Substitutions in a nanobody against a RelE/ParE family toxin

The target was a type II toxin-antitoxin system RelE/ParE family toxin from Actinomycetes.

Target sequence: MWTVADHPDAEREYAKLDAREAVAVDNAIAKLKQSGPGLPFPHSSAVKGATKLRELRPRGGRSLTRALYRRIGDVFVIGAYGPEAQHDSKGFDRACRAAEERLNQIEE

Starting nanobody, numbered sequentially along its chain: QVQLQESGGGLVQPGGSLRLSCAASGTTVLSIIVGWYRQAPGKERELVASIIGRSFKVYAESVEGRFTISRDNVKNTLYLQMNSLKPEDTAMYYCRDEKTDSWGQGTQVTVSS

This is the structural model for those sequences.
Amino acid sequence: MWTVADHPDAEREYAKLDAREAVAVDNAIAKLKQSGPGLPFPHSSAVKGATKLRELRPRGGRSLTRALYRRIGDVFVIGAYGPEAQHDSKGFDRACRAAEERLNQIEE
Amino acid sequence: QVQLQESGGGLVQPGGSLRLSCAASGTTVLSIIVGWYRQAPGKERELVASIIGRSFKVYAESVEGRFTISRDNVKNTLYLQMNSLKPEDTAMYYCRDEKTDSWGQGTQVTVSS
């Protein structure tokens, strides 16, 4: 089992999810805990144009929510939750930028 | 070159406490990613707790709320306070400096009635 942790700001974003999205996210996190770096598409994919950032894709991408995460040592840290890119590309971009900033700060 | 030495293991009853220490020696300082791992007989080594950067602490679900990781940069020492110990916590405990990929030799923790 792999350890997955939320950045404190990501915890607040998680808390705003409705119950159905939260369950979908919980199931996706469980898959990440089980498979770790080996978690394949469609459940996880690299974020295009970002350094060391991946998107966790609940329900294999059918959920409107994404968790943006990075592997730091043997831990996966979720830096932000945001919308799926095709539904809200600007919201997705903001979530990616927020995740990068938060995750970079942890590693400083 | 980082040399790591764990101490503080022992035999305790369920519900007991232990404090593990990991002293780094030589000319190096513990890196920004340090942690405790454990390995029970016949099992894979698993992460128990980690400190990333200045203060971001991460715990395995099985120990959250019971264990506390900390570091003392003046003493160049990593700690693991283990409370409410359970038989399933029985393992060899290792400290690791992630940046140098350095491991200690381990300290045994045995939780048994």

All structures and binding changes were computational predictions, and none was checked by measurement.

1. The first mutant carried E98H in CDR3. Binder E98 lay against target G73, with its negative charge close to that of target D74. The substitution was predicted to be advantageous, and this became the best design so far. H98 kept the G73 contact, and binder I33 now met target I72 and G73. Relief of the repulsion between the two carboxylates was the likely reason.

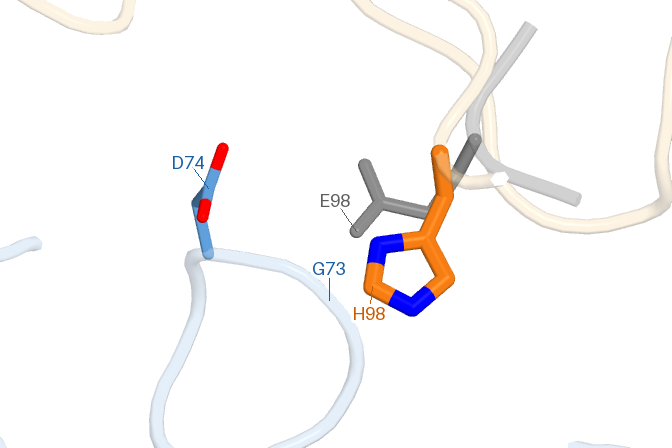
Binder E98H beside target G73 and D74, with the old side chain in gray, the new one in orange and target residues in blue. Here and below, any dashes link polar atoms that lie close in one sampled model; only those that persist from model to model count as bonds in the text.

2. I52L, R54A and V58A were combined in CDR2. I52 had touched target I72 and I106, R54 had grazed I106 and E108, and V58 had rested on T3, A5 and V75. Together they were expected to enhance affinity, and all three were carried forward. L52 contacted target I72 and V75, A58 kept only V75, and A54 had no lasting contact. Binder L47 gained target D74 and binder F56 gained D6, while binder I33 lost its close contacts. The nonpolar surfaces may have fitted together better, but no single substitution could be credited.

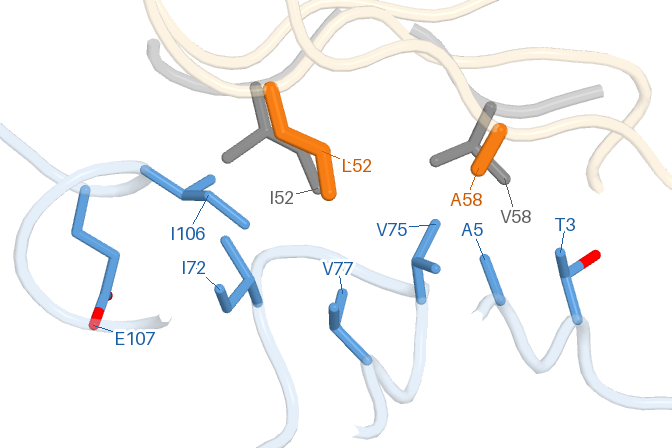
Binder I52L and V58A among target T3, A5, I72, V75 and I106.

3. I33P replaced a CDR1 residue that by now only brushed target I72 and G73. The prediction was that it would be helpful, so it joined the best design so far. P33 sat firmly against G73, although binder L47 lost its contact with target D74. The compact, rigid proline ring may have suited a close approach to a target loop where glycine leaves the backbone exposed.

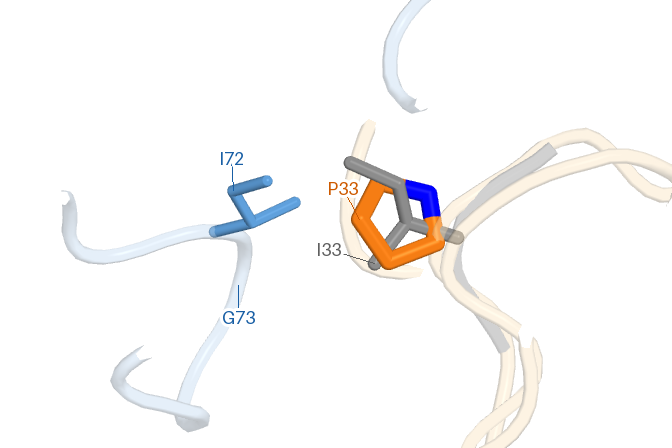
Binder I33P next to target I72 and G73.

4. This mutant paired F56L in CDR2 with H98Y in CDR3. F56 had spread across target A5, D6, H7, P8, V77 and I106, and H98 had touched G73. The pair was predicted to be harmful and was dropped. Y98 still met G73, but L56 retained only V77. The shrunken contact suggested that leucine could not cover the same surface as a flat aromatic ring, though this mutant alone did not separate the two substitutions.

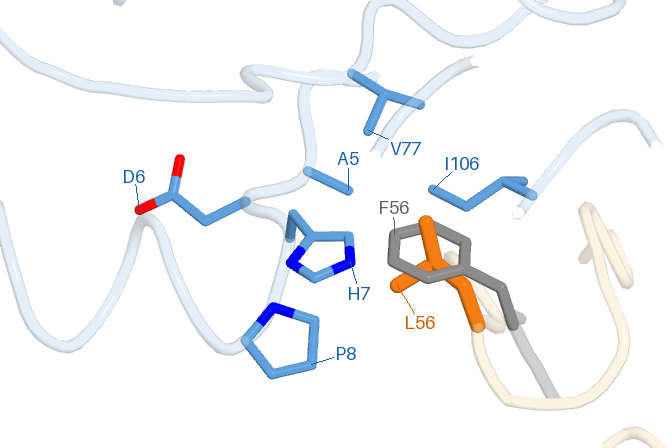
Binder F56L with target A5, D6, H7, P8, V77 and I106.

5. P33Y in CDR1 was tested with Y59Q in CDR2. P33 had rested on target G73, while Y59 had only skimmed target T3. A large reduction in affinity was expected, and neither was kept. The mutant could not be placed reliably on the target, so its contacts were unknown. Tyrosine may have been too bulky beside G73, but an effect of Y59Q could not be excluded.

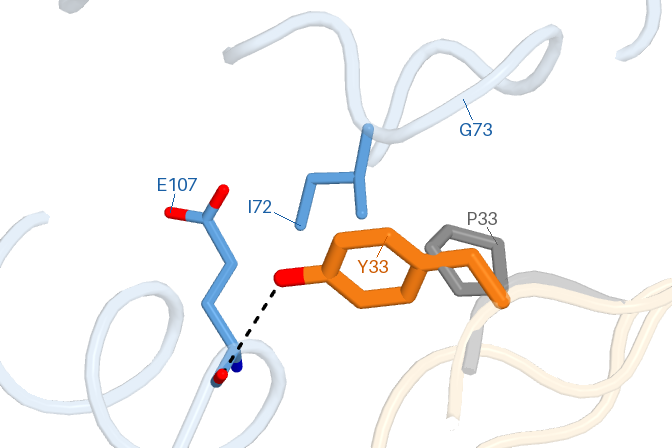
Binder P33Y near target I72, G73 and E107.

6. F56W enlarged the CDR2 ring that lay between target residues A5 to P8, V77 and I106. On its own, it was predicted to be severely damaging and was rejected. No dependable binding arrangement emerged. Since tryptophan is also aromatic and largely nonpolar, the site probably selected for size and shape as well as for chemistry.

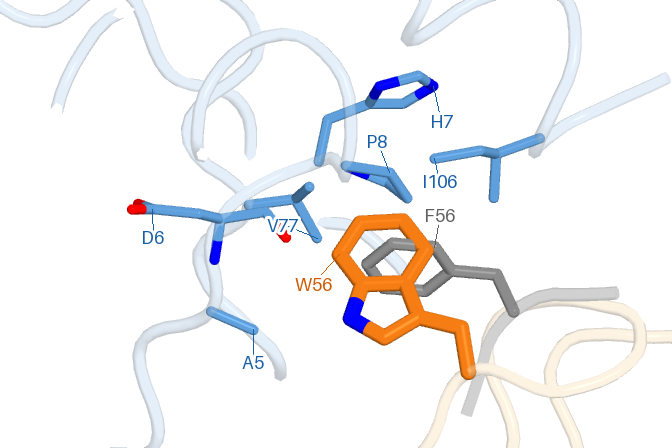
Binder F56W with target A5, D6, H7, P8, V77 and I106.

7. T100S removed a methyl group from a CDR3 residue that had no persistent contact with the target. It was predicted to be harmless but no improvement, and T100 stayed. S100 also remained clear of the target, as might be expected for a conservative exchange outside the interface.

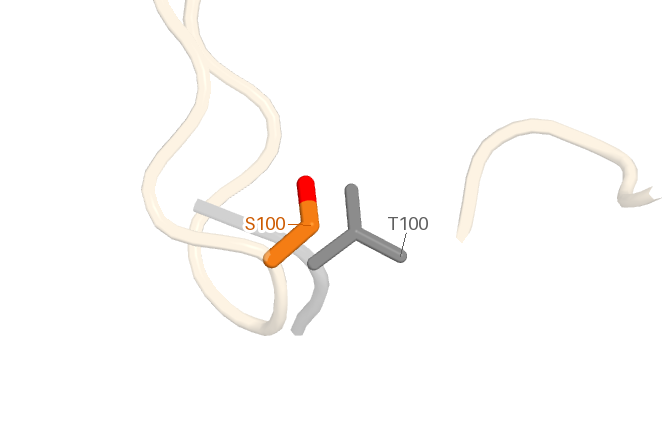
Binder T100S, with no target residue near enough to be drawn.

8. F56L was next combined with A58R, also in CDR2. F56 had covered the target patch around H7 and V77, and A58 had touched target V75. This combination was predicted to be very harmful and was discarded. Its position on the target was too uncertain to assign contacts. A long, charged arginine beside nonpolar V75 may have compounded the loss of the ring.

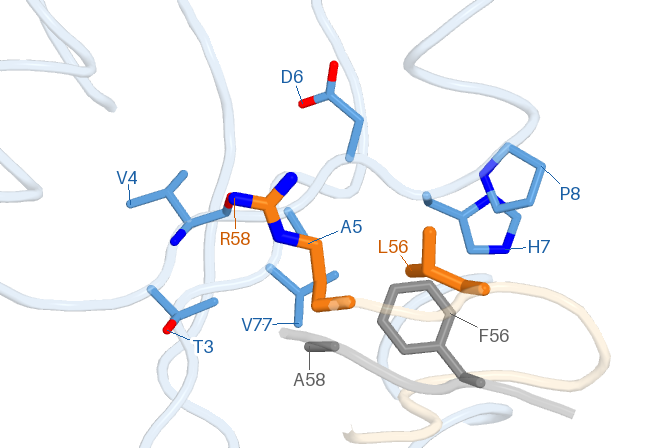
Binder F56L and A58R near target T3, A5, H7, P8 and V77.

9. L52N and F56W altered two hydrophobic CDR2 residues. L52 had leaned on target I72 and V75, and F56 on the adjoining patch that included V77 and I106. Affinity was expected to fall sharply, and the best design so far was retained. No trustworthy complex was obtained. F56W had done as much alone, so the effect of the polar asparagine could not be judged.

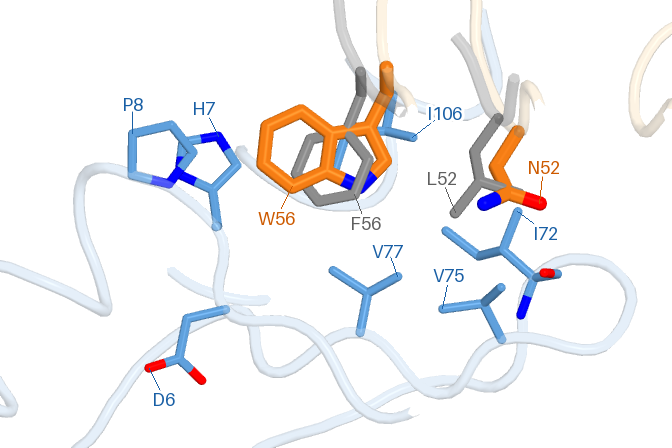
Binder L52N and F56W among target H7, I72, V75, V77 and I106.

10. One mutant combined P33Q in CDR1 with S50W and F56H in CDR2. P33 had contacted target G73, S50 had just reached V75, and F56 had covered the surface around H7 and V77. The set was predicted to be highly damaging and was not adopted. The binding geometry was unresolved. Added bulk at 50 or greater polarity at 33 and 56 could each have contributed.

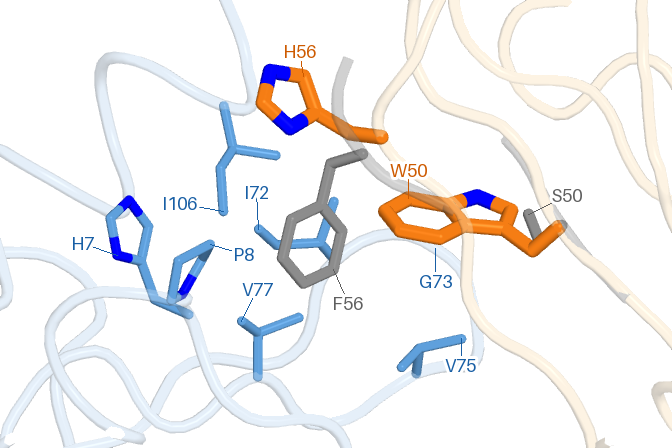
Binder S50W and F56H, overlaid on the earlier design's pose, with target H7, G73, V75, V77 and I106.

11. L52N was paired with H98K. Binder L52 had been in contact with target I72 and V75, and binder H98 with G73. The two were expected to reduce affinity greatly and were set aside. Again the nanobody had no reliable placement. An amide against two nonpolar side chains was a plausible cause, and any attraction between K98 and target D74 was apparently not enough to compensate.

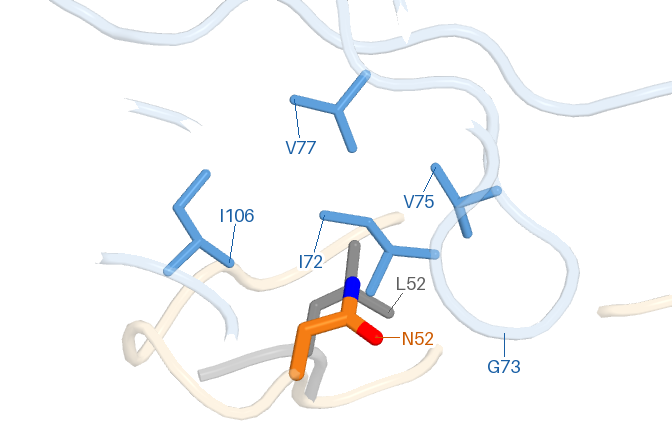
Binder L52N, overlaid on the earlier design's pose, near target I72, V75, V77 and I106.

12. L52F, F56K and H98R changed the residues facing, respectively, target I72 and V75, the patch around V77, and G73. Predicted to be strongly harmful, the mutant went no further. Its contacts could not be established. Lysine on a largely nonpolar patch and crowding by F52 were both possible causes, and the role of R98 remained unknown.

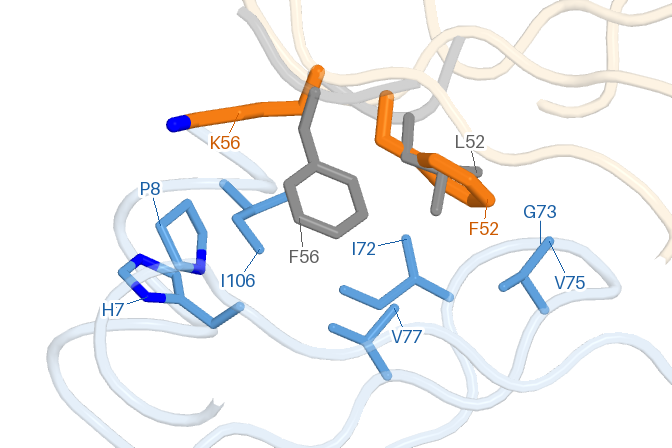
Binder L52F and F56K, overlaid on the earlier design's pose, with target H7, I72, V75, V77 and I106.

13. V29S and I32S replaced two hydrophobic CDR1 residues, neither of which made regular contact with the target. The pair was predicted to be advantageous and became part of the best design so far. Neither serine engaged the target, but binder L47 regained its contact with target D74. The local contacts did not explain the gain, which may have come indirectly from a change in the loop's shape.

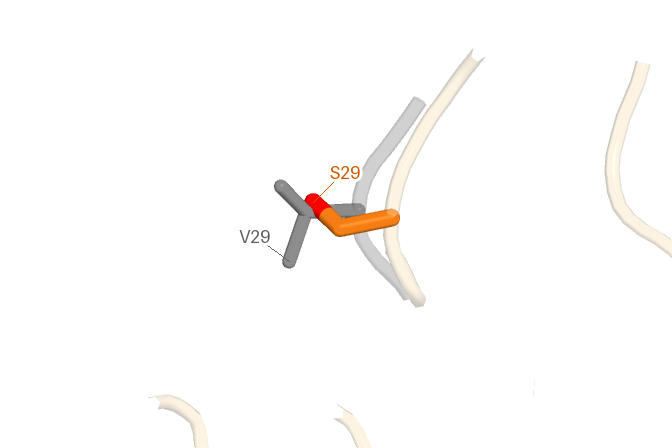
Binder V29S, with no target residue close enough to appear.

14. G53H added a side chain in CDR2 where glycine had only lightly touched target I106 and E108. The substitution was expected to reduce affinity substantially, so glycine was kept. H53 pressed against I106, and binder F56 picked up target P8. These added contacts did not account for the loss. Perhaps the loop needed the backbone freedom of glycine, or there was little room beside I106.

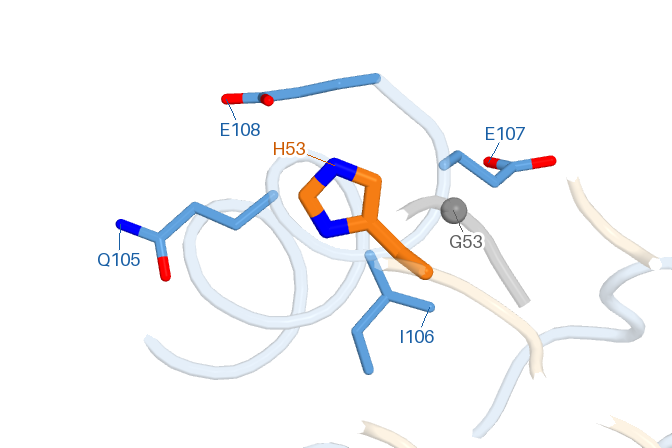
Binder G53H next to target Q105, I106, E107 and E108.

15. G53D put a smaller, acidic side chain in place of the same glycine at the edge of target I106 and E108. It was predicted to be very damaging and was also dropped. D53 contacted I106, and binder F56 again reached target P8. Repulsion from target E107 and E108 may have contributed, but the similar result with histidine pointed to the loss of glycine itself.

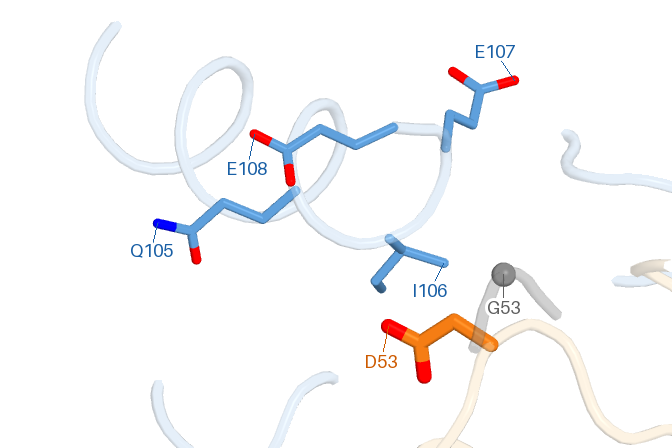
Binder G53D next to target Q105, I106, E107 and E108.

16. L52S in CDR2 was combined with R96K in CDR3. L52 had rested against target I72 and V75, and R96 had formed a salt bridge with target D74. This mutant was predicted to be harmful and was not carried forward. S52 only grazed target I72 and I106, and K96 lost the salt bridge despite its positive charge. Binder G53 gained a backbone-to-backbone hydrogen bond with target I106, binder F56 reached P8, and binder H98 met D74. These gains apparently did not offset the lost packing and ion pair, whose separate costs were unknown.

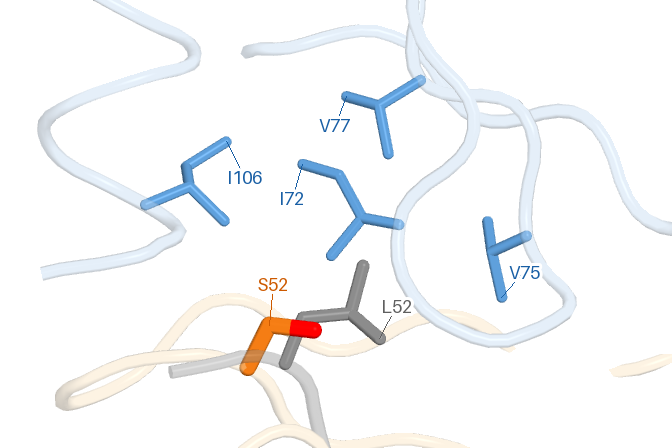
Binder L52S with target I72, V75, V77 and I106.

17. S50Y, G53R and F56L were made together in CDR2. S50 had brushed target V75, G53 had brushed I106 and E108, and F56 had covered A5, D6, H7, V77 and I106. A large drop in affinity was expected, and the best design so far stood. Y50 contacted target G73, D74 and V75 and hydrogen-bonded to the D74 backbone. R53 contacted target I106 and E108 and hydrogen-bonded to the E108 backbone. However, L56 kept only V77 and I106, and binder L52 lost V75. Giving up both the glycine and the ring probably outweighed the new bonds.

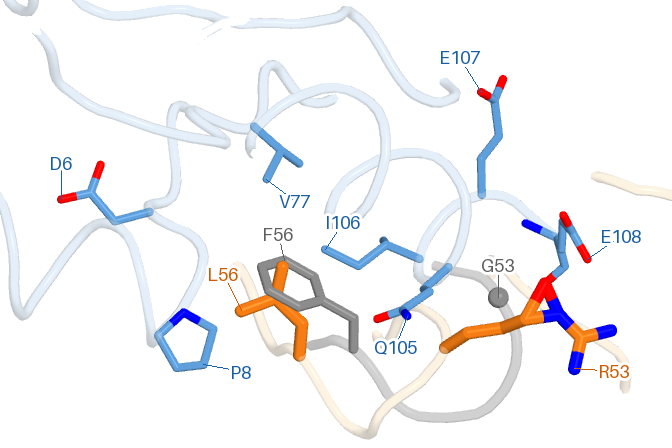
Binder G53R and F56L among target D6, V77, I106 and E108.

18. H98I placed a branched, nonpolar side chain where the CDR3 histidine had touched target G73. It was predicted to be tolerated, with no clear gain, and H98 was retained. I98 made only slight contact with G73. This suggested that the benefit in mutant 1 owed more to removing glutamate than to any special property of histidine.

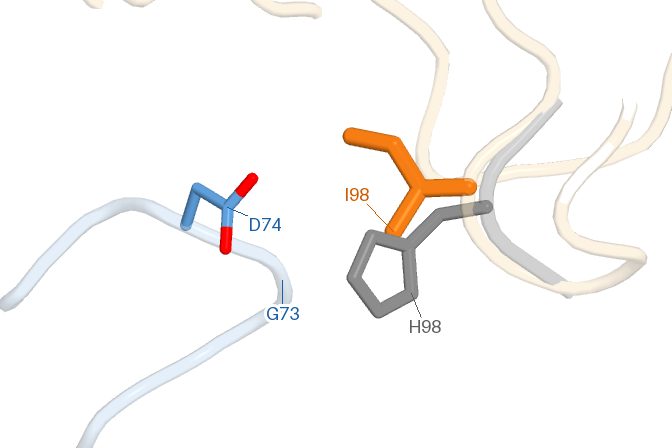
Binder H98I beside target G73 and D74.

19. H98Y, alone this time, replaced the same histidine against target G73. Affinity was expected to stay about the same, and the substitution was not adopted. Y98 preserved the G73 contact, consistent with a position that accepted varied uncharged side chains. The result also pointed to F56L as the likely source of the loss in mutant 4.

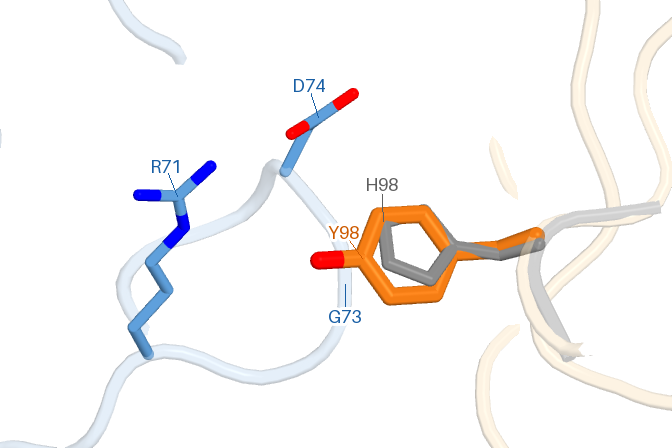
Binder H98Y near target R71, G73 and D74.

The best design overall was mutant 13, which carried V29S, I32S, I33P, I52L, R54A, V58A and E98H. Its interface was modelled with confidence, and it was predicted to bind far better than the starting nanobody.

Final sequence: QVQLQESGGGLVQPGGSLRLSCAASGTTSLSSPVGWYRQAPGKERELVASILGASFKAYAESVEGRFTISRDNVKNTLYLQMNSLKPEDTAMYYCRDHKTDSWGQGTQVTVSS

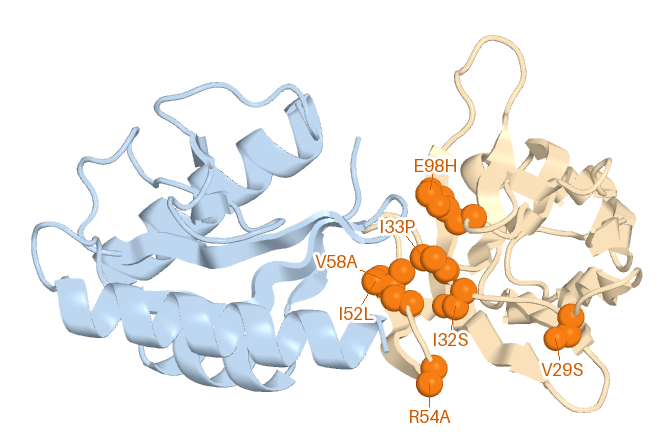
The whole final complex, with the target in pale blue, the binder in pale orange and side chains that differ from the start as orange spheres.

The predictions favored a binder that fitted closely over a mostly nonpolar target surface and supplied polar partners for D74. In CDR2, they favored phenylalanine at 56, covering target A5, D6, H7, V77 and I106, along with leucine at 52 against target I72 and V75, a small alanine at 58 against V75, and glycine at 53. Proline suited binder position 33, against target I72 and G73. Position 98 accepted histidine, isoleucine or tyrosine, and the serines at 29 and 32 helped as a pair without touching the target.

Target D74 was held by a salt bridge from binder R96, a hydrogen bond from binder Y37 and contact with binder L47, while binder E61 paired with target K33. Those three framework residues were never varied, so their importance was inferred from contacts alone.

The predictions argued most directly against glutamate at binder position 98, a side chain at 53 and tryptophan at 56. Combined substitutions also cautioned against smaller or more polar residues at 56, polar residues at 52, larger ones at 33, 50 or 58, and lysine in place of R96. Preserving the close fit of CDR2 was favored over adding contacts with bigger side chains.